# Fitting a minibinder to an MmcQ/YjbR family DNA-binding protein

How does a small helical protein cover aromatic rings while accommodating the charges around them? This site on a bacterial MmcQ/YjbR family DNA-binding protein mixes tryptophan and tyrosine with acidic and basic side chains, and the binder has 84 residues with which to meet it. Every structure and binding effect here is computed, not measured.

Target sequence: MTGEARAPAPPASAAASTSEGGHAVDHDEVLDRLRAICLALPEATEKLTWGDVVTFRVRDKIFAMFEHDHHGRDENRTSVQLKAPPGGQETLAGADPQRFFRPPYVGHKGWVGIRLEGDVPWALVAGLVEESYQMTAPKRLTATLPNRNQ

Starting binder: MLEKLKRIMKKYLKELIKLVEEPDDEEDLKESLRDLKKAKTPDEVLDIAKGFFILMAIVGLDFDEQLEEFLKLQAEYEREKRKQ

A model of the two together, with the target as the first chain:
């Protein structure tokens, strides 16, 4: 059965003051899944920015931004924003606009937003995160990534 | 409040233009300066500022002190706006 995933990612990697109370479980579980993907990449780090935006960085450059809009504006909901290759934002948002969107501020630079609610396609998210990382990290770090195309 | 925000944001934008290496990032910042000149309300300036700090974090430049200063100004504006 899939009960093995009930154990959250090891809390030892936790930023300080991670979830408590358990009532925001869906948001904490989504963030923990995203952490597992992002922090597995070489030299990836996590930094909380503007009080509530969790950013994932390589050499201090952001390759993923996780946003949970807790200001009471449910339109923004839980999402991750990623750098995409040329044309990728338009292709994803055109194919599935309920899942993918053009984020504010960085959308003109080709970033794509992914809503992380409902049945999240985590395999697709992981691939998109890796692509964003590859476009962000120095070449020497991307050369160490496992290459599945050979 | 408007002119104070504009002056501070203009200073930050000009400082960052000197630091960025990519031409596309430099052009984004110059466009932000043009938008700042046209801004008519503090809310418009605050929106420009959010975009600036997001872009800086994306390129890996650390403007944390400037961000904290700006967040304090935003909080001050929000209090004054409610007082009318």
């Amino acid at each position: 059965m899939t009960g093995e995933a009930r154990a959250p990612a090891p809390p030892a990697s936790a930023a300080a003051s991670t979830s408590e109370g358990g009532h925001a479980v869906d948001h904490d579980e989504v963030l923990d899944r995203l952490r597992a993907i992002c922090l597995a990449l070489p030299e990836a780090t996590e930094k909380l920015t503007w009080g509530d935006v969790v950013t994932f960085r390589v050499r201090d450059k952001i390759f993923a931004m996780f946003e949970h809009d807790h200001h009471g504006r449910d339109e923004n909901r839980t999402s991750v924003q990623l750098k995409a290759p040329p044309g990728g934002q338009e292709t994803l948002a055109g194919a599935d606009p309920q899942r993918f969107f053009r984020p504010p501020y960085v959308g003109h630079k080709g970033w794509v937003g992914i809503r992380l609610e409902g049945d999240v396609p985590w395999a697709l998210v992981a691939g998109l995160v890796e692509e964003s990382y590859q476009m962000t990290a120095p070449k020497r770090l991307t050369a160490t990534l496992p290459n599945r195309n050979q | 409040m408007l002119e104070k925000l504009k002056r501070i944001m203009k200073k930050y934008l000009k400082e960052l233009i000197k630091l960025v290496e990519e031409p596309d990032d430099e052009e984004d910042l110059k466009e932000s300066l043009r938008d700042l000149k046209k801004a008519k309300t503090p809310d418009e300036v605050l929106d420009i500022a959010k975009g600036f700090f997001i872009l800086m974090a994306i390129v890996g430049l650390d403007f944390d002190e400037q961000l904290e200063e700006f967040l304090k100004l935003q909080a001050e504006y929000e209090r004054e706006k409610r007082k009318q």

Each variant is built on the running best, initially the starting binder, and compared with it. Only improvements carry forward.

## Lysine in place of Ile54

Problem: What does lysine in place of Ile54 do in binder helix 3?

Solution: It is predicted to be neutral. Lysine keeps target Trp50, trades target Tyr105 for Met65, and pairs with target Glu67. The pose shifts and salt bridges to target Lys47 and Lys109 break, perhaps cancelling the gains.

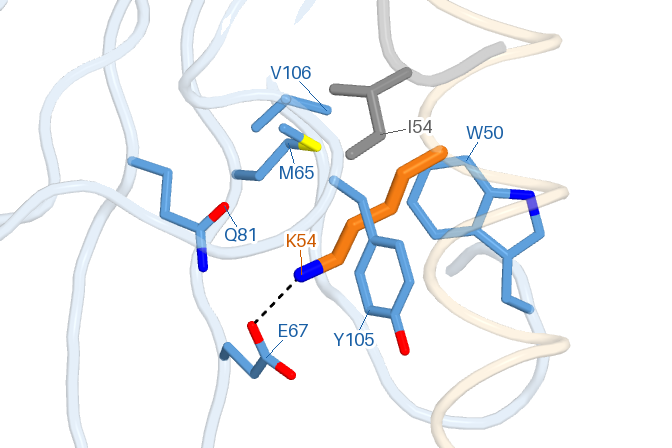
Lysine (orange) in place of Ile54 (gray), with target residues in blue, including Trp50, Met65, Glu67 and Tyr105. Dashes in these pictures mark polar contacts in a single prediction; the description keeps to bonds found in a majority of the models.

## Glutamine in place of Gly51

Problem: How does glutamine in place of Gly51 fare in helix 3?

Solution: Predicted binding holds steady. Glycine only grazes target Tyr105, whereas glutamine rests against it and forms a hydrogen bond in a shifted pose. The contacts do not explain why nothing improves.

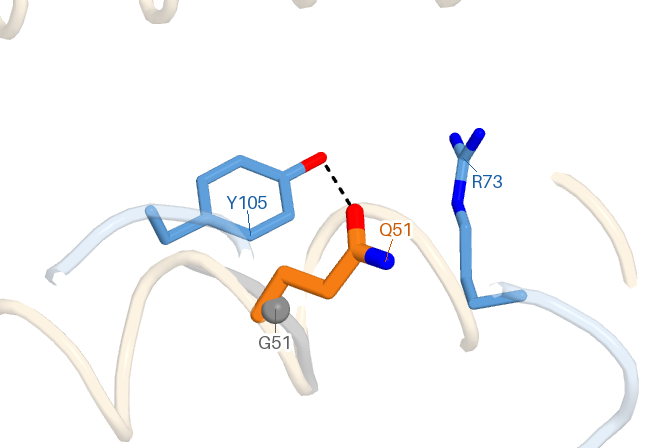
Glutamine in place of Gly51 near target Arg73 and Tyr105, with the old binder overlaid on the new pose.

## Lysine in place of Gln74

Problem: What follows from lysine in place of Gln74, in helix 4?

Solution: It is predicted to boost binding and becomes the running best. Glutamine has no lasting partner, but lysine lies against target Trp50, as binder Leu46 and Ala49 now do. A long, positively charged side chain plausibly suits that electron-rich ring.

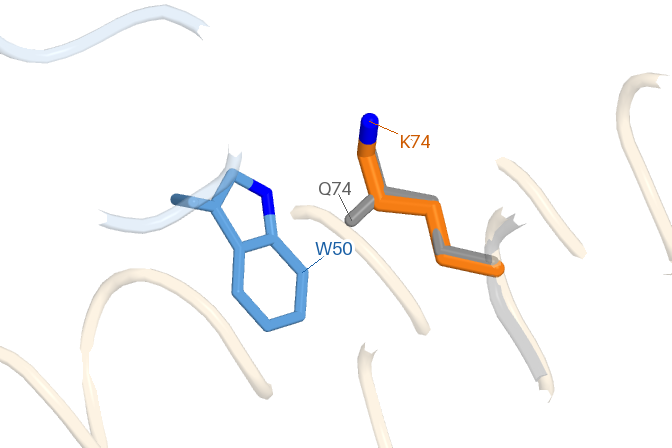
Lysine in place of Gln74 near target Trp50, with the old binder overlaid on the new pose.

## Isoleucine in place of Lys74

Problem: And isoleucine in place of Lys74?

Solution: This is predicted to be deleterious, so lysine stays. Isoleucine still meets target Trp50, but the pose moves and binder Leu46 and Phe70 lose the ring. A short, branched side chain may support the surrounding packing less well.

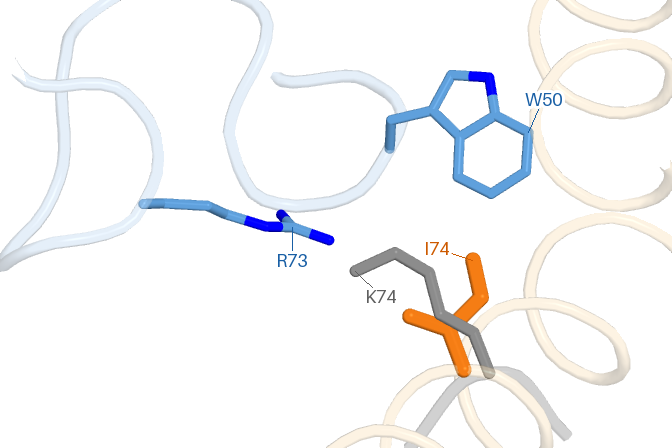
Isoleucine in place of Lys74 near target Trp50 and Arg73, with the old binder overlaid on the new pose.

## Glutamate in place of Leu67

Problem: What happens with glutamate in place of Leu67, in helix 4?

Solution: The substitution is predicted to be beneficial and is kept. Like leucine, glutamate leans on target Trp50, but it also hydrogen-bonds to that residue's backbone, which may help anchor the loop.

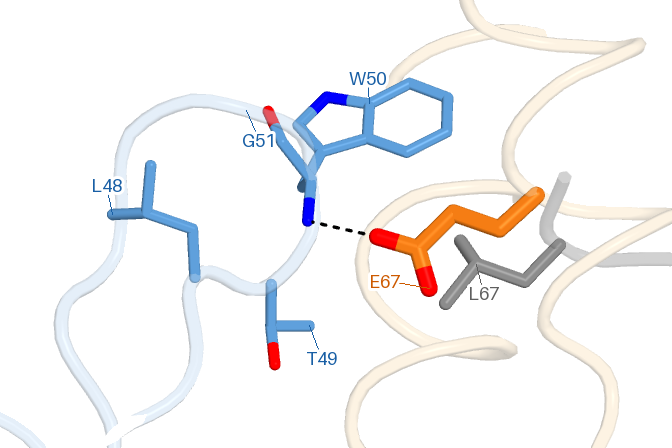
Glutamate in place of Leu67, beside target Thr49, Trp50 and Gly51.

## Tyrosine in place of Leu71

Problem: One turn along, how does tyrosine in place of Leu71 compare?

Solution: It is predicted to diminish binding. Both side chains touch target Trp50, and tyrosine also reaches target Gly51. Its ring may crowd the loop, though the contacts alone do not explain the loss.

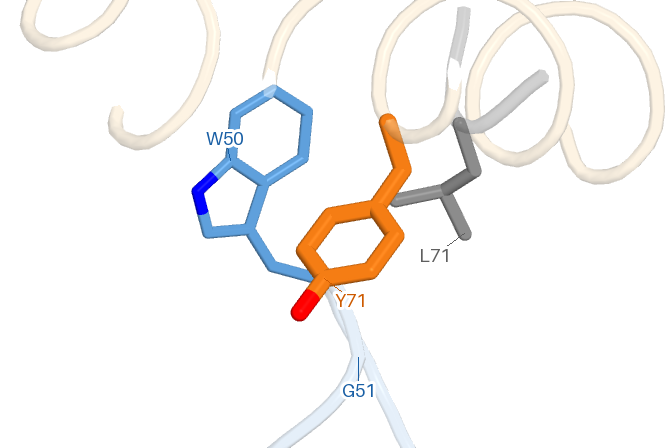
Tyrosine in place of Leu71, beside target Trp50 and Gly51.

## Glycine in place of Ala57

Problem: What comes of glycine in place of Ala57, in helix 3?

Solution: It is predicted to boost binding greatly, giving a new running best. Alanine's packing against target Ile62 disappears, while the hydrogen bond between their backbones survives. Removing the methyl group perhaps lets the helix settle more comfortably against the target strand.

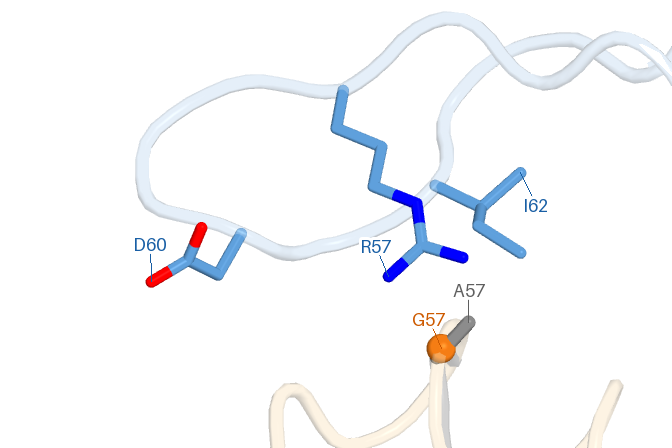
Glycine in place of Ala57, near target Arg57, Asp60 and Ile62.

## Tryptophan in place of Glu67

Problem: How does the binder respond to tryptophan in place of its Glu67?

Solution: The change is predicted to be deleterious. Tryptophan makes no stable contact, giving up both packing and hydrogen bonding with target Trp50. New contacts elsewhere, including a salt bridge from binder Asp62 to target Lys47, apparently fall short of compensating.

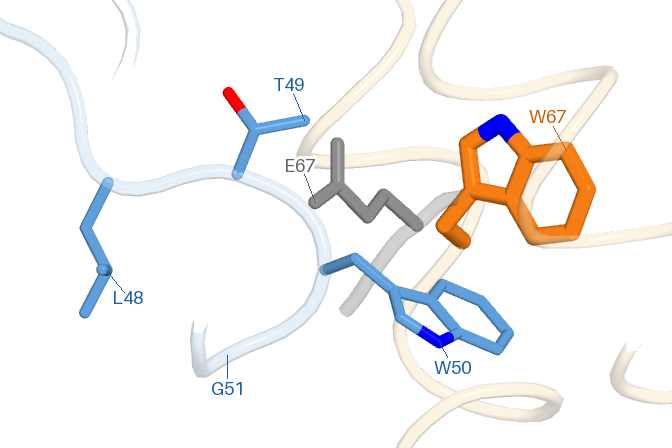
Tryptophan in place of binder Glu67, near target Thr49 and Trp50.

## Valine in place of Ile58

Problem: Does valine in place of Ile58 matter in helix 3?

Solution: The predicted effect is neutral. Valine loses target Val106 but retains target Trp111, suggesting that a smaller hydrophobic group suffices.

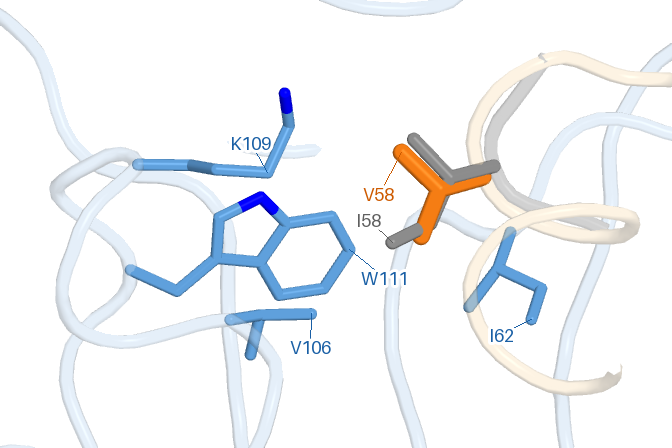
Valine in place of Ile58, with target Ile62, Val106 and Trp111.

## Tryptophan in place of Val59

Problem: Next door, what about tryptophan in place of Val59?

Solution: Predicted binding is about the same. Either residue merely brushes target Lys61, so the added bulk probably lies outside the interface.

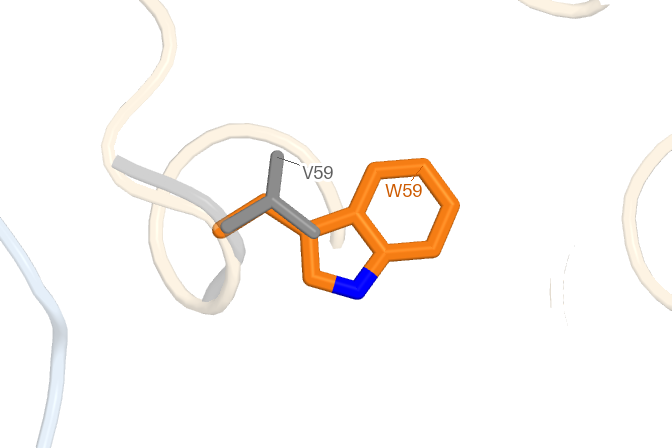
Tryptophan in place of Val59, with no target residue near enough to draw.

## Histidine in place of Leu55

Problem: What does histidine in place of Leu55 change in helix 3?

Solution: It is predicted to be neutral. Histidine sits against target Lys109, which leucine only skims, and binder Ile58 reaches target Ile62. These additions seem to count for little.

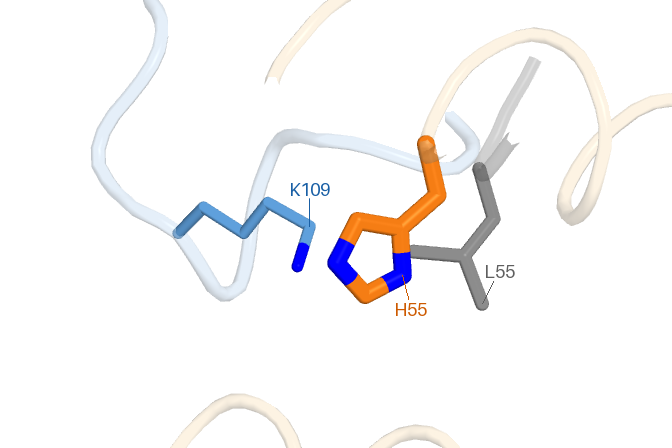
Histidine in place of Leu55, beside target Lys109.

## Lysine in place of Glu67

Problem: Suppose a charge is reversed, with lysine in place of binder Glu67?

Solution: The reversal is predicted to be neutral, and glutamate stays. Lysine loses the hold on target Trp50 and approaches the like-charged target Lys47. Binder Asp62, however, gains salt bridges to target Lys47 and Arg57, possibly offsetting the cost.

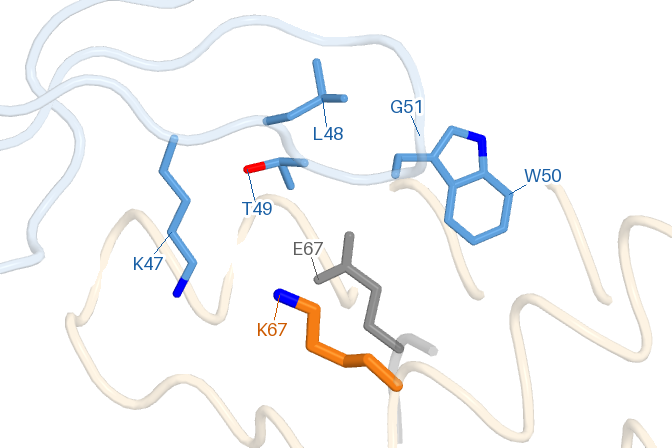
Lysine in place of binder Glu67, near target Lys47 and Trp50.

## Glutamate in place of Asp25

Problem: In helix 2, how does glutamate in place of Asp25 perform?

Solution: Little changes in predicted binding. The longer acid loses the salt bridge to target Lys109, but binder Asp24 takes it over, so neighbouring acids may cover for each other.

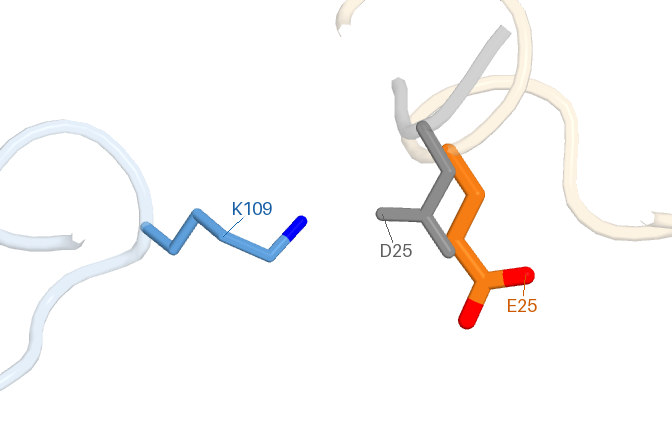
Glutamate in place of Asp25, near target Lys109.

## Alanine in place of Leu16, methionine in place of Phe70

Problem: What results when alanine in place of Leu16 (helix 1) accompanies methionine in place of Phe70 (helix 4)?

Solution: Together they are predicted to be beneficial, and both carry forward. Position 16 has no regular target contact before or after. Methionine, like phenylalanine, touches target Trp50, while binder Ile58 gains target Ile62. Flexible methionine may fit the ring better, but neither substitution can be credited alone.

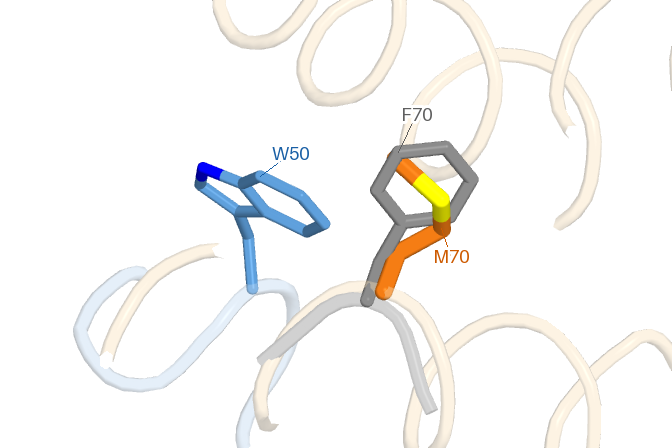
Methionine in place of Phe70, beside target Trp50.

## Serine in place of Gly57, aspartate in place of Glu67

Problem: How does the binder fare with serine in place of Gly57 and aspartate in place of Glu67?

Solution: The pair is predicted to diminish binding. Serine keeps the backbone bond to target Ile62, presses against that residue, and adds hydrogen bonds to target Thr49 and Arg57. Aspartate preserves the contacts with target Trp50 but loses Thr49. Renewed bulk at 57, shorter reach at 67, or both could be responsible.

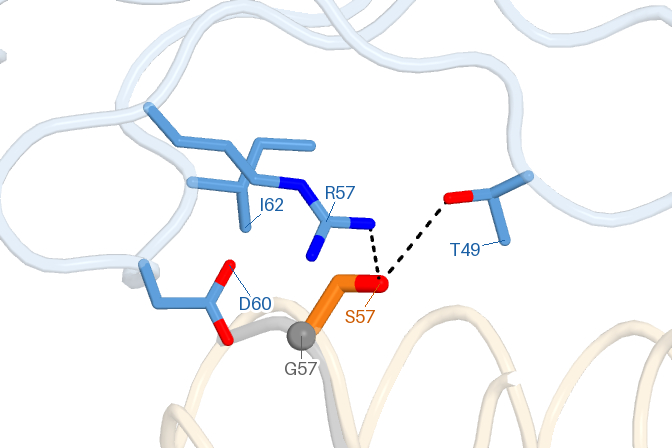
Serine in place of Gly57, near target Thr49, Arg57 and Ile62.

## Lysine in place of Glu69

Problem: What is the effect of lysine in place of Glu69, in helix 4?

Solution: The variant is predicted to be neutral, probably because neither side chain consistently engages the target.

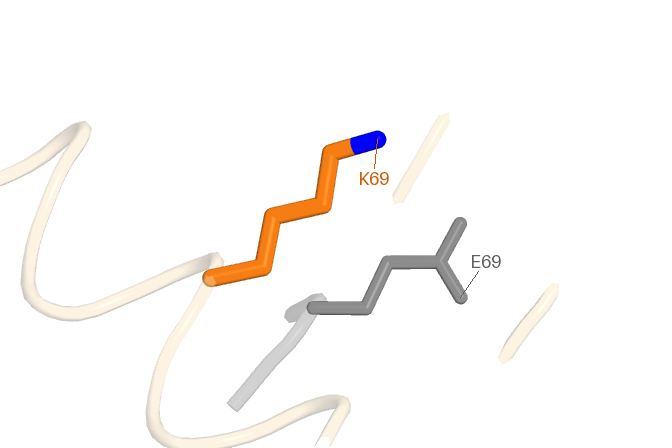
Lysine in place of Glu69, with no target residue close enough to show.

## Lysine in place of Val59

Problem: Back in helix 3, what about lysine in place of Val59?

Solution: Predicted binding stays level. Like valine, lysine has only glancing contact with target Lys61, so any repulsion is presumably weak.

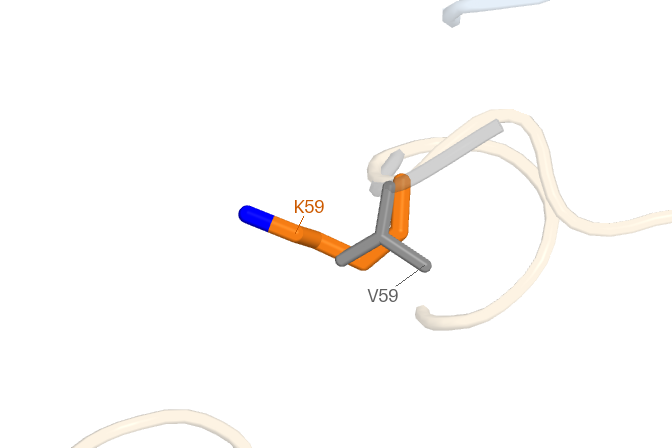
Lysine in place of Val59, with no target residue within drawing range.

## Threonine in place of Asp47

Problem: How does threonine in place of Asp47 compare in the same helix?

Solution: It is predicted to be neutral. Aspartate lies against target Tyr105 and hydrogen-bonds to it, while threonine scarcely reaches it. That bond therefore appears dispensable.

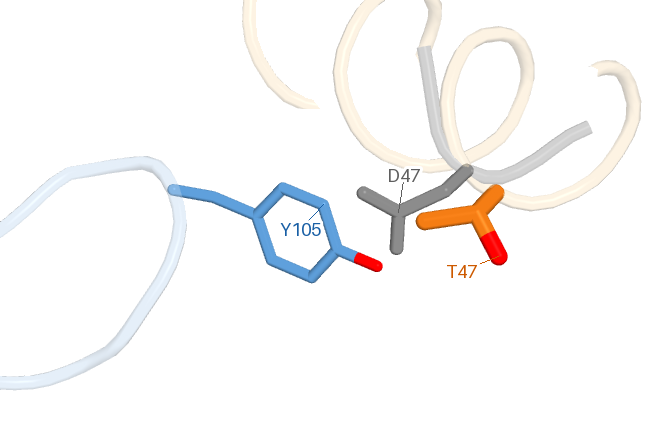
Threonine in place of Asp47, near target Tyr105.

## What this target wants from a binder

The overall best design: MLEKLKRIMKKYLKEAIKLVEEPDDEEDLKESLRDLKKAKTPDEVLDIAKGFFILMGIVGLDFDEQEEEMLKLKAEYEREKRKQ

It carries Ala16, Gly57, Glu67, Met70 and Lys74. Its interface is modelled with confidence, and it is predicted to bind far better than the start.

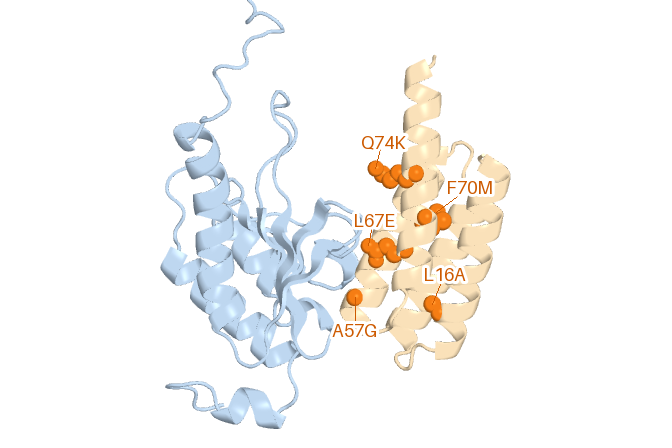
The final complex, with the target pale blue, the binder pale orange and side chains that differ from the start as orange spheres.

The predictions favor surrounding target Trp50 with binder Leu46, Ala49, Lys50, Phe53, Glu67, Met70, Leu71 and Lys74. Long, flexible side chains serve well here, notably lysine at 74 and a glutamate at 67 that reaches the loop's backbone. The largest predicted gain comes from glycine at 57, backbone to backbone with target Ile62.

Hydrophobic binder residues cover the neighbouring surface: Ile54 meets target Met65 and Tyr105, and Ile58 meets target Ile62, Val106 and Trp111. Binder acids answer the target's lysines, with Asp25 and Asp28 facing Lys109 and Asp64 facing Lys47. Binder positions 47, 55, 59 and 69 tolerate the substitutions tried.

The predictions disfavor tryptophan at binder position 67, tyrosine at 71, isoleucine at 74, and serine at 57 combined with aspartate at 67. On this surface, they reward fit more than added bulk or extra contacts.